Designing a minibinder against GrpE

How does a small protein grip a row of oily side chains with charges along its edge? That is the problem posed by this largely helical site on GrpE from Acidobacteriota. Burying nonpolar surface is favorable, but the shapes must match, and any charge caught in the interface needs a partner.

The target sequence is: MNDTHVHPAAEAAPDDAAQAGDATELDVLRKERDEAADRLLRLQAEFDNYRKRQDRERRELGDHFASELLGEFLPVLDDVERALAAATASSEPVLASHRQGLELIHKQFLELLKRRQVVPIEAVGADFDPNVHQAVGQEVSATHREGEVIEDLRRGYRLGDRLLRPSMVKVATRG

The starting binder is: SFFEDLDFSGSSEEKIIILLQGFAKFLMKNAGDEEKQKSFKEEAKEFLKEHGLDSDENEKKIDSLYRMIIFLSRDQ

Predicted starting complex, target first:
């Protein structure tokens, strides 16, 4: 009577299954974690792009409001500059007696505009530049460069890099 | 009022410039007190009317100067 030994199939030890986790299971979890991390990085990039776009749009809206306000204000500033020129030339005695006050308020207006990144276009003494000047007259001159701006007839302004209006200028020609 | 201290003589053009100068000075001096600035704007318009200077153009100059100074004074 012979006893037959049946050899039980070896099973993976419970410790292997419970401890480090199955190597295959750990690899799946790492891959899922890496894919989630990639999705997070893409979302972060998309959020950063969205934020940059929103900041740009907010700036552009602010520039639009400033452009509208400037269009309404510039005639006032033009009147002050015209009055200051008349006061300086002493051609109007009442304005001449107010010259220092006109100089002060004109300076204060320009300072306020500058703090908001609104600056006048430099014209007299510059070379004519059709991107920022509008020539409304010419004068023959032997003492100025060809195309030199010799008179600023209406001051132009820019808001940062945005042209709000060109300077209307008289330019020299050698004839 | 503030306008009573101005040397308000000369032509209509000179009067407008002097008024605008005084108005701007007052608005800047009172930055942050919008009730006072708004009240002073109404005083400026009444002063225009008292001197026969209340054309649409001149009232627009008052309004435009007011709005610009209020706008330029904010965020600073």
């Amino acid at each position: 009577m012979n006893d037959t030994h049946v050899h039980p199939a070896a099973e993976a030890a419970p410790d292997d299954a419970a401890q480090a986790g199955d190597a295959t299971e750990l690899d799946v979890l790492r891959k899922e974690r890496d894919e989630a991390a990639d999705r997070l990085l893409r979302l972060q990039a998309e959020f950063d792009n969205y934020r940059k776009r929103q900041d740009r749009e907010r700036r552009e809206l602010g520039d639009h409001f400033a452009s509208e306000l400037l269009g309404e204000f510039l005639p006032v500033l033009d009147d002050v500059e015209r009055a200051l020129a008349a006061a300086t030339a002493s051609s109007e005695p009442v304005l001449a007696s107010h010259r220092q006050g006109l100089e002060l308020i004109h300076k204060q207006f320009l300072e306020l505009l500058k703090r908001r990144q609104v600056v006048p276009i430099e014209a007299v003494g510059a070379d004519f530049d059709p991107n920022v000047h509008q020539a409304v007259g010419q004068e023959v001159s032997a003492t100025h460069r060809e195309g030199e701006v010799i008179e600023d007839l209406r001051r132009g302004y820019r808001l940062g890099d945005r042209l709000l209006r060109p300077s209307m200028v008289k330019v020299a020609t050698r004839g | 009022s503030f306008f009573e201290d101005l040397d308000f003589s000369g032509s209509s053009e000179e009067k407008i410039i002097i008024l605008l100068q005084g108005f701007a000075k007052f608005l800047m001096k009172n930055a942050g007190d919008e009730e006072k600035q708004k009240s002073f704007k109404e005083e400026a318009k009444e002063f225009l009317k008292e001197h026969g200077l209340d054309s649409d153009e001149n009232e627009k100059k008052i309004d435009s100067l007011y709005r610009m100074i209020i706008f330029l004074s904010r965020d600073q």

Every structure and outcome here is a computed prediction, judged at the interface, and none is measured. The binder meets the target mainly through its first and third helices. Each trial edits the baseline, the best binder so far, and is compared with it.

What happens with L20F and K25P, in the first helix? The binder's L20 only grazes target V76, and its K25 only grazes target I105. The variant scores far below the baseline. F20 and P25 now rest against those residues and binder Q21 gains a hydrogen bond to target H98, but binder I17 loses target D79. Proline lacks the backbone hydrogen a helix needs, which may outweigh the added contacts.

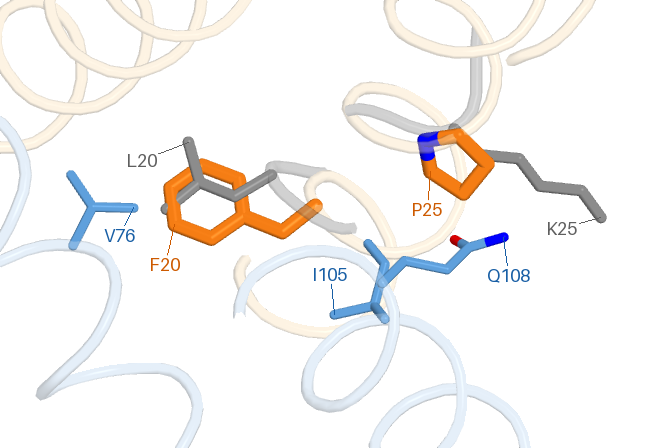
L20F and K25P near target V76, I105 and Q108, with old side chains gray, new ones orange and target residues blue. Throughout, dashed lines are the polar contacts of just the one model drawn; the text goes by what most predictions agree on, which may be fewer bonds.

How do Q21W and M68V fare? Binder Q21 lies against target G101 and I105, while M68, in the third helix, touches target L69, L70 and F73. This is expected to be a much weaker binder, and it has no reliable placement on the target. Tryptophan may be too bulky against the target helix, and valine's branch suits helices poorly, but either edit could be responsible.

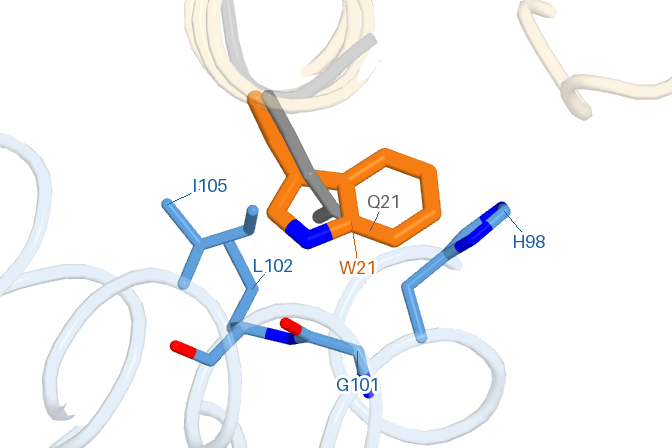
Q21W with target H98, G101, L102 and I105.

What about I17Y with L65G? The binder's I17 rests on target D79 and A83, and its L65 on target F73 and F109. The pair falls far below the baseline, leaving the binding position uncertain. Glycine removes a side chain from two aromatic partners and loosens the helix, while tyrosine may crowd its neighbors.

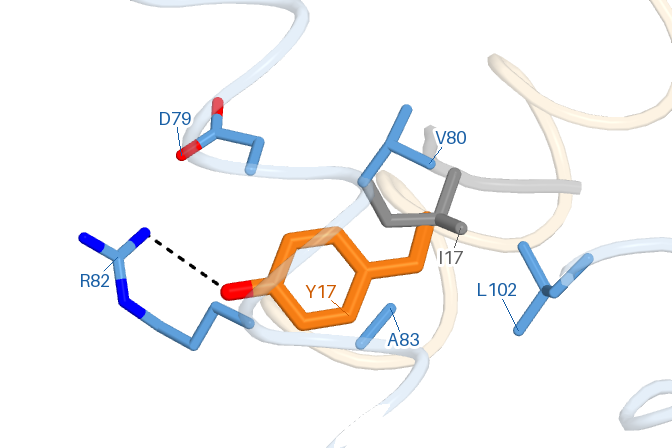
I17Y among target D79, V80, R82, A83 and L102.

Where do M68L and R74S lead? Binder M68 meets target L69, L70 and F73, and R74, in the tail after the third helix, just brushes target R116. A much weaker binder is expected, with no dependable model of the complex. Leucine keeps methionine's oily character, so its forked shape may be the trouble, although the loss of arginine could also matter.

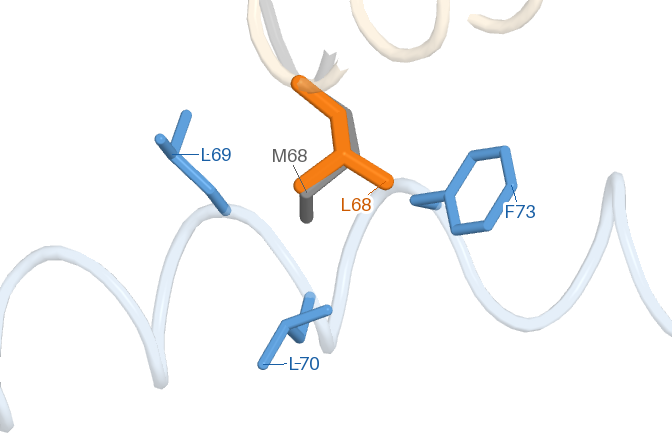
M68L beside target L69, L70 and F73.

What comes of I18V and L20A? Binder I18 touches target H98, and L20 sits at the fringe of target V76. The result scores far below the baseline. V18 still reaches H98, but A20 has no lasting target contact, and binder I17 loses target D79. Trimming both side chains may leave the first helix less well seated.

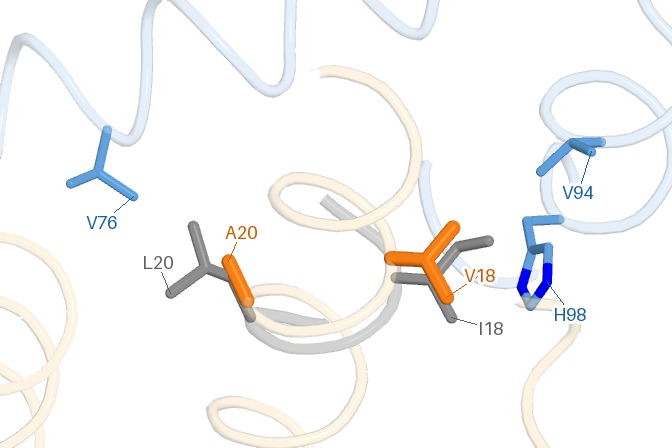
I18V and L20A with target V76, V94 and H98.

What does F71Q do alone? Near the end of the third helix, binder F71 lies against target A66, L69 and R116, and its backbone hydrogen-bonds to R116. The edit is expected to give a far weaker binder, and the model cannot place it with confidence. A polar amide is probably a poor substitute for a broad ring on this mostly nonpolar patch.

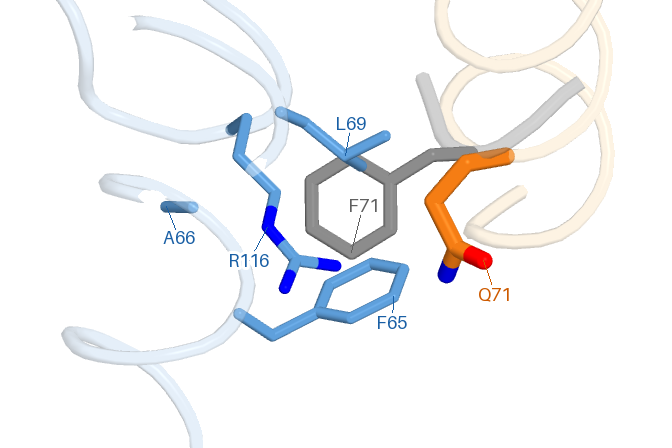
F71Q near target F65, A66, L69 and R116.

And E14R together with F71V? Binder E14, early in the first helix, touches target L95 and sits near the like charge of target E92. F71 covers target A66, L69 and R116. This variant lands far below the baseline, without a trustworthy binding position. Reversing the charge should remove a repulsion, but arginine adds bulk and valine gives up the ring, so the cause is unresolved.

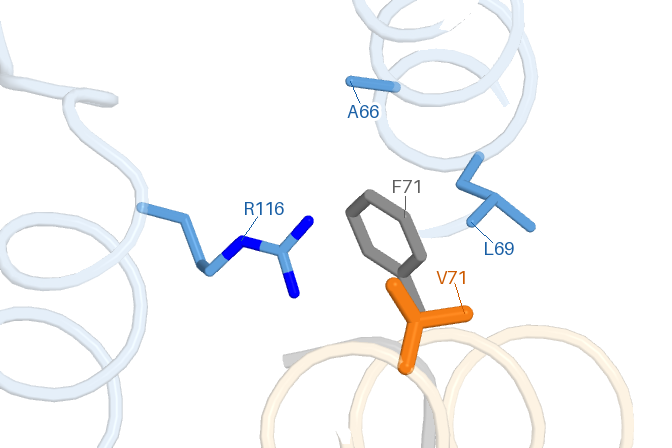
F71V, laid onto the earlier design's pose, with target A66, L69 and R116.

How does M68A compare? It cuts back the binder methionine that touches target L69, L70 and F73. This is expected to be a stronger binder, and it becomes the baseline. A68 touches only F73, but contacts appear elsewhere: binder I17 with target V80, binder I69 with target F109, and binder L72 with target L70. A small, helix-friendly residue probably lets the surfaces settle together, as the branched valine and leucine may not.

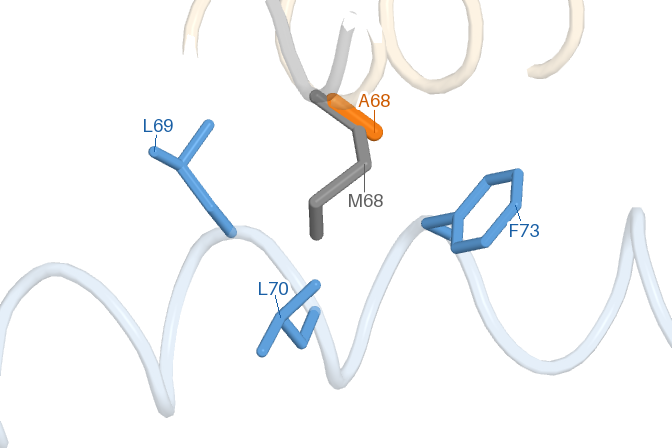
M68A beside target L69, L70 and F73.

What follows from M28L and L65F? Binder M28 lies on target Q108, F109 and L112, and L65 on target F73 and F109. Together they score far below the baseline. L28 keeps Q108 and L112 but loses F109, while the new phenylalanine keeps both partners and adds target V76. The ring may wedge the surfaces apart, though the contacts alone do not explain so large a drop.

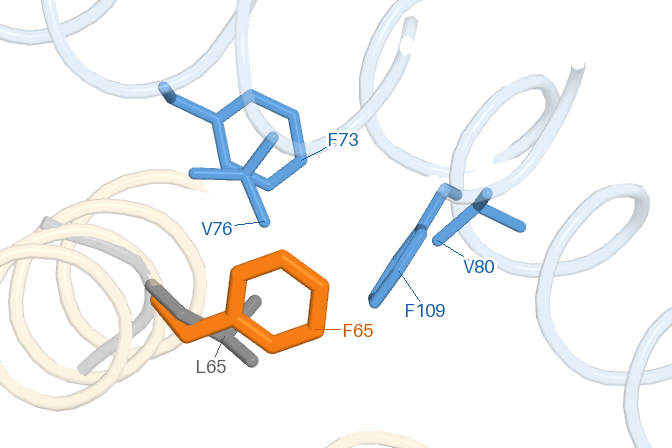
L65F among target F73, V76, V80 and F109.

What is the effect of I17L with K61E? Binder I17 now touches target D79, V80 and A83. K61, in the third helix, rests on target V76 and forms a salt bridge with D79. The expectation is a much weaker binder, whose placement is uncertain. Putting glutamate beside aspartate would turn attraction into repulsion, the likelier cause, though leucine's altered shape may contribute.

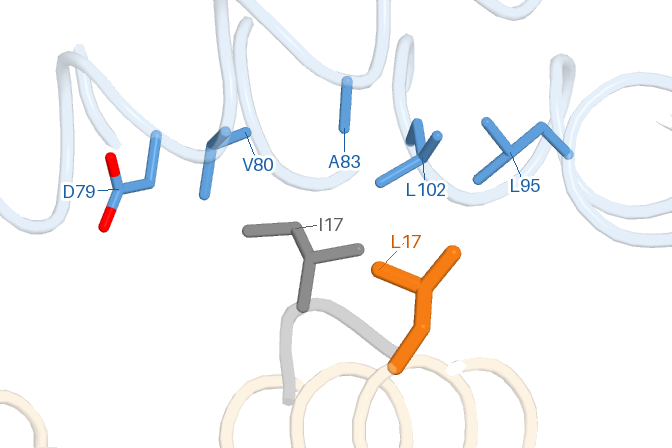
I17L with target D79, V80, A83, L95 and L102.

How does F71L perform? In this baseline, the binder's ring touches target A66 and L69, with the backbone bonded to target R116. Leucine scores far below it. The hydrogen bond survives, but the side chain shifts to target F65 and E68. Farther off, binder I17 loses target D79 and V80, and binder K61 loses target V76. Being nonpolar is apparently not enough here, and the ring may help position the whole binder.

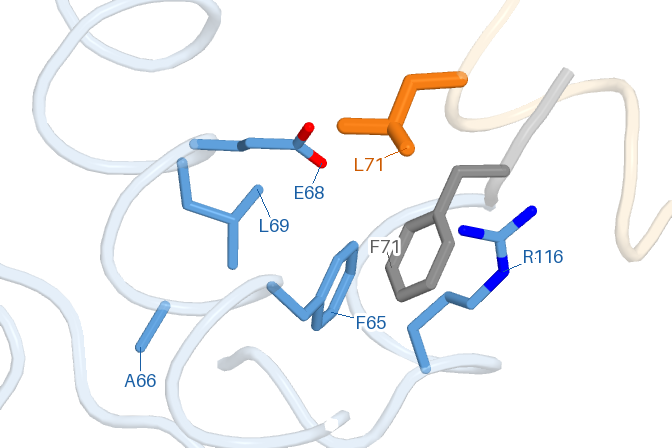
F71L near target F65, A66, E68, L69 and R116.

What does F71V do by itself? It replaces that same binder ring on target A66 and L69. Again a far weaker binder is expected, with no convincing placement. Valine is probably too short to cover the patch, and it could account for the earlier E14R and F71V result without any harm from arginine.

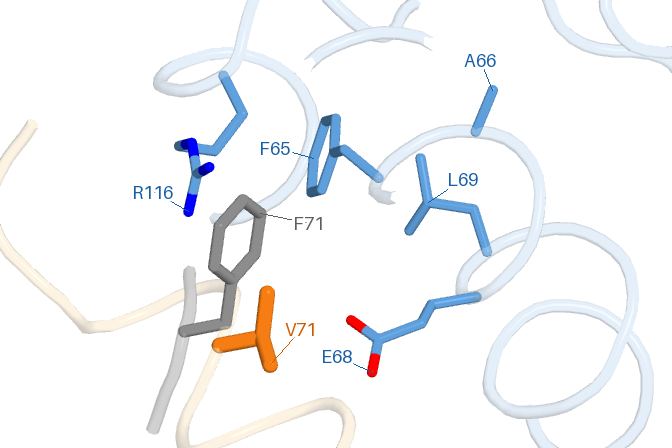
F71V near target F65, A66, E68, L69 and R116.

Where do Q21S and K61R leave the design? Binder Q21 now lies against target G101 and L102, and K61 touches target V76 while pairing with D79. The variant scores far below the baseline, and its binding position is in doubt. Serine may leave a gap, or arginine's broad tip may fit poorly despite keeping the positive charge.

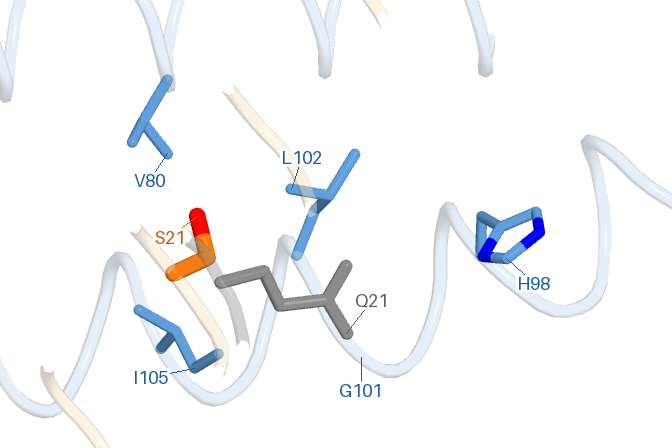
Q21S with target V80, H98, G101, L102 and I105.

What happens with E14A and F71W? Binder E14 touches target L95 near the negative E92, while F71 covers target A66 and L69. The pair is expected to make a stronger binder and is carried forward. A14 rests on E92 and L95, and binder S11 now hydrogen-bonds to E92. W71 spreads across target F65, A66, L69, L70 and R116, keeping the backbone bond, while binder L72 gives up target L70. Relief of repulsion and a broader ring are both plausible gains, and their shares cannot be separated.

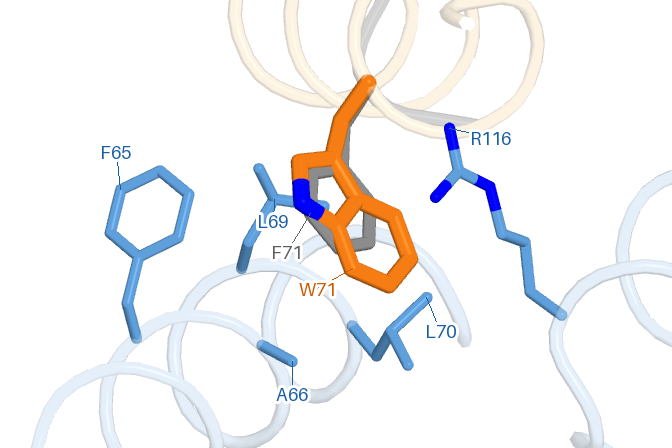
F71W with target F65, A66, L69, L70 and R116.

What about M28L paired with S73T? Binder M28 now touches target I105, Q108, F109 and L112, and S73, closing the third helix, hardly reaches L112. This combination scores above the baseline and replaces it. L28 retains only Q108, while T73 settles against L112, perhaps through its added methyl group. Neither edit can take sole credit, but leucine's presence here points to L65F as the likelier cause of the earlier drop.

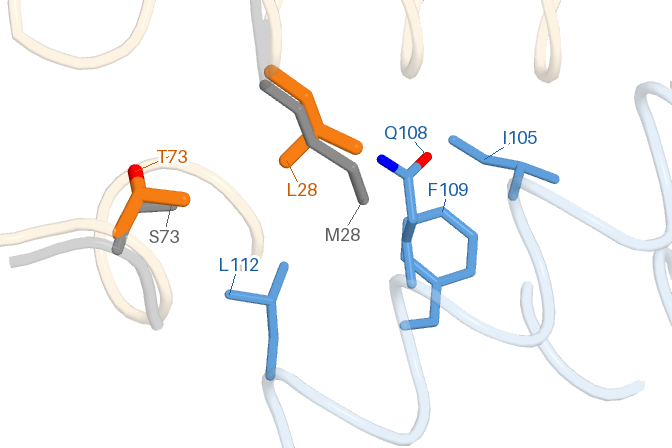
M28L and S73T near target I105, Q108, F109 and L112.

How do L28I and S64A fare? Binder L28 touches target Q108, and S64, in the third helix, touches target E72. They score about level with the baseline, which stays. I28 adds target L112, and A64 keeps E72. Both positions seem to tolerate a similar-sized substitute, unless opposing effects cancel.

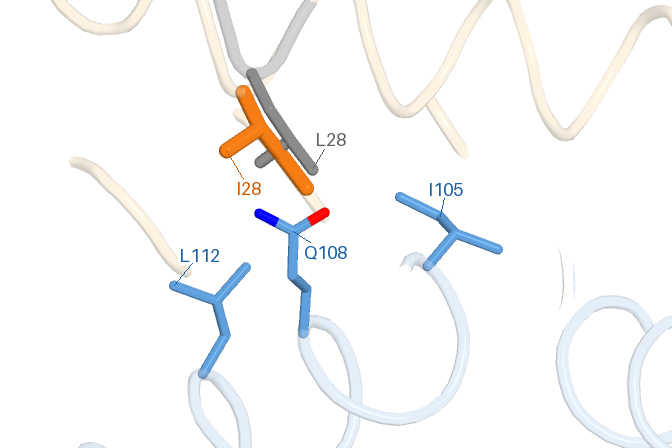
L28I with target I105, Q108 and L112.

What does L72K bring? Binder L72 nestles against target L112, L113 and R116. With lysine it is expected to be a much weaker binder, and no credible complex emerges. The likely reason is that a positive charge lands among leucines and beside another positive charge.

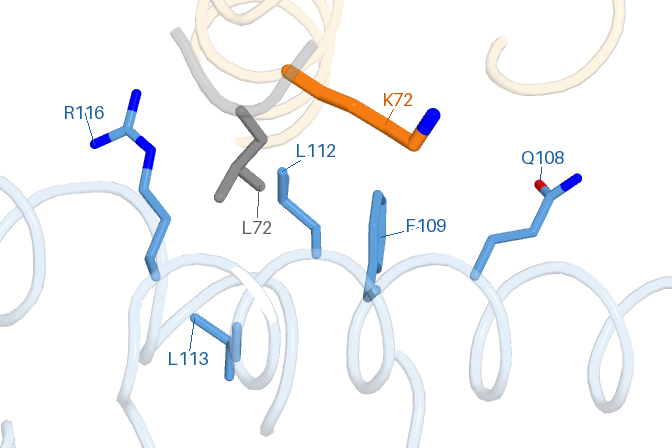
L72K among target Q108, F109, L112, L113 and R116.

And L6V with G22A? Neither the binder's L6, in the opening loop, nor its G22, in the first helix, keeps steady contact with the target. The variant scores roughly even with the baseline and is not kept. The new side chains also stay clear of the target, which probably explains the lack of change.

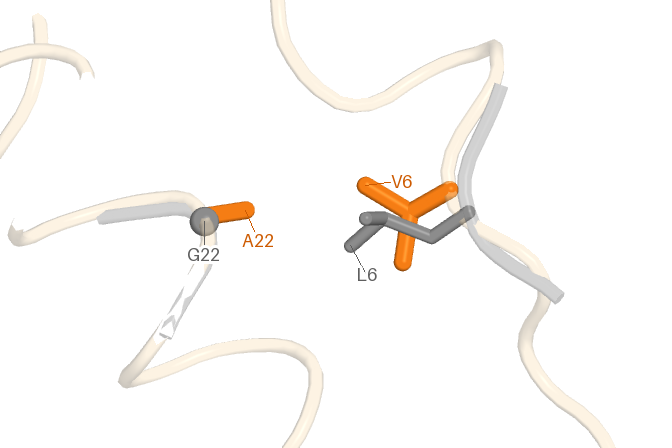
L6V and G22A, with no target residue close enough to be drawn.

The best design carries E14A, M28L, M68A, F71W and S73T. It scores far above the start, and its interface is predicted with confidence. Its sequence is: SFFEDLDFSGSSEAKIIILLQGFAKFLLKNAGDEEKQKSFKEEAKEFLKEHGLDSDENEKKIDSLYRAIIWLTRDQ

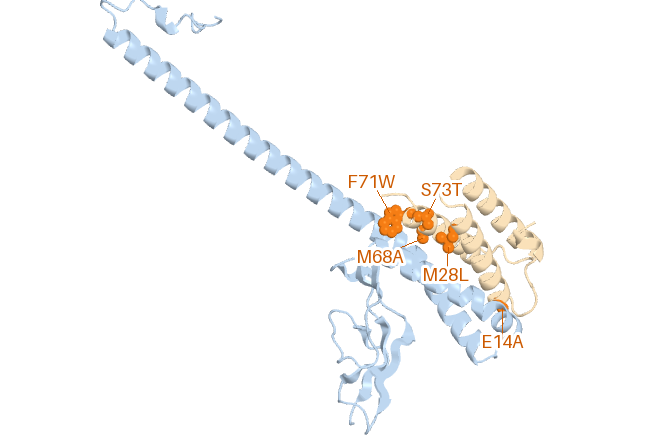
The final complex, with the target pale blue, the binder pale orange and side chains that differ from the start as orange spheres.

What does this target want from a binder? The predictions favor a third helix with a large aromatic at 71 over target A66 and L69, a small alanine at 68 against target F73, and leucine at 72 against target L112 and L113. These positions have the clearest evidence, because each was edited alone. Paired edits suggest keeping the binder's L65 against target F73 and F109, and its K61 opposite target D79. They also support threonine at 73 beside target L112.

In the first helix, the favored design keeps I17, I18 and Q21 on the target surface running from D79 to L102, with a small neutral residue at 14 near target E92 and leucine or isoleucine at 28. The predictions argue against smaller or polar residues at 71 and a positive charge at 72. Less directly, they discourage an acid at 61, glycine or a ring at 65, and proline within the first helix. Added contacts do not always help, since on this target the fit of a side chain appears to matter more than how much it touches.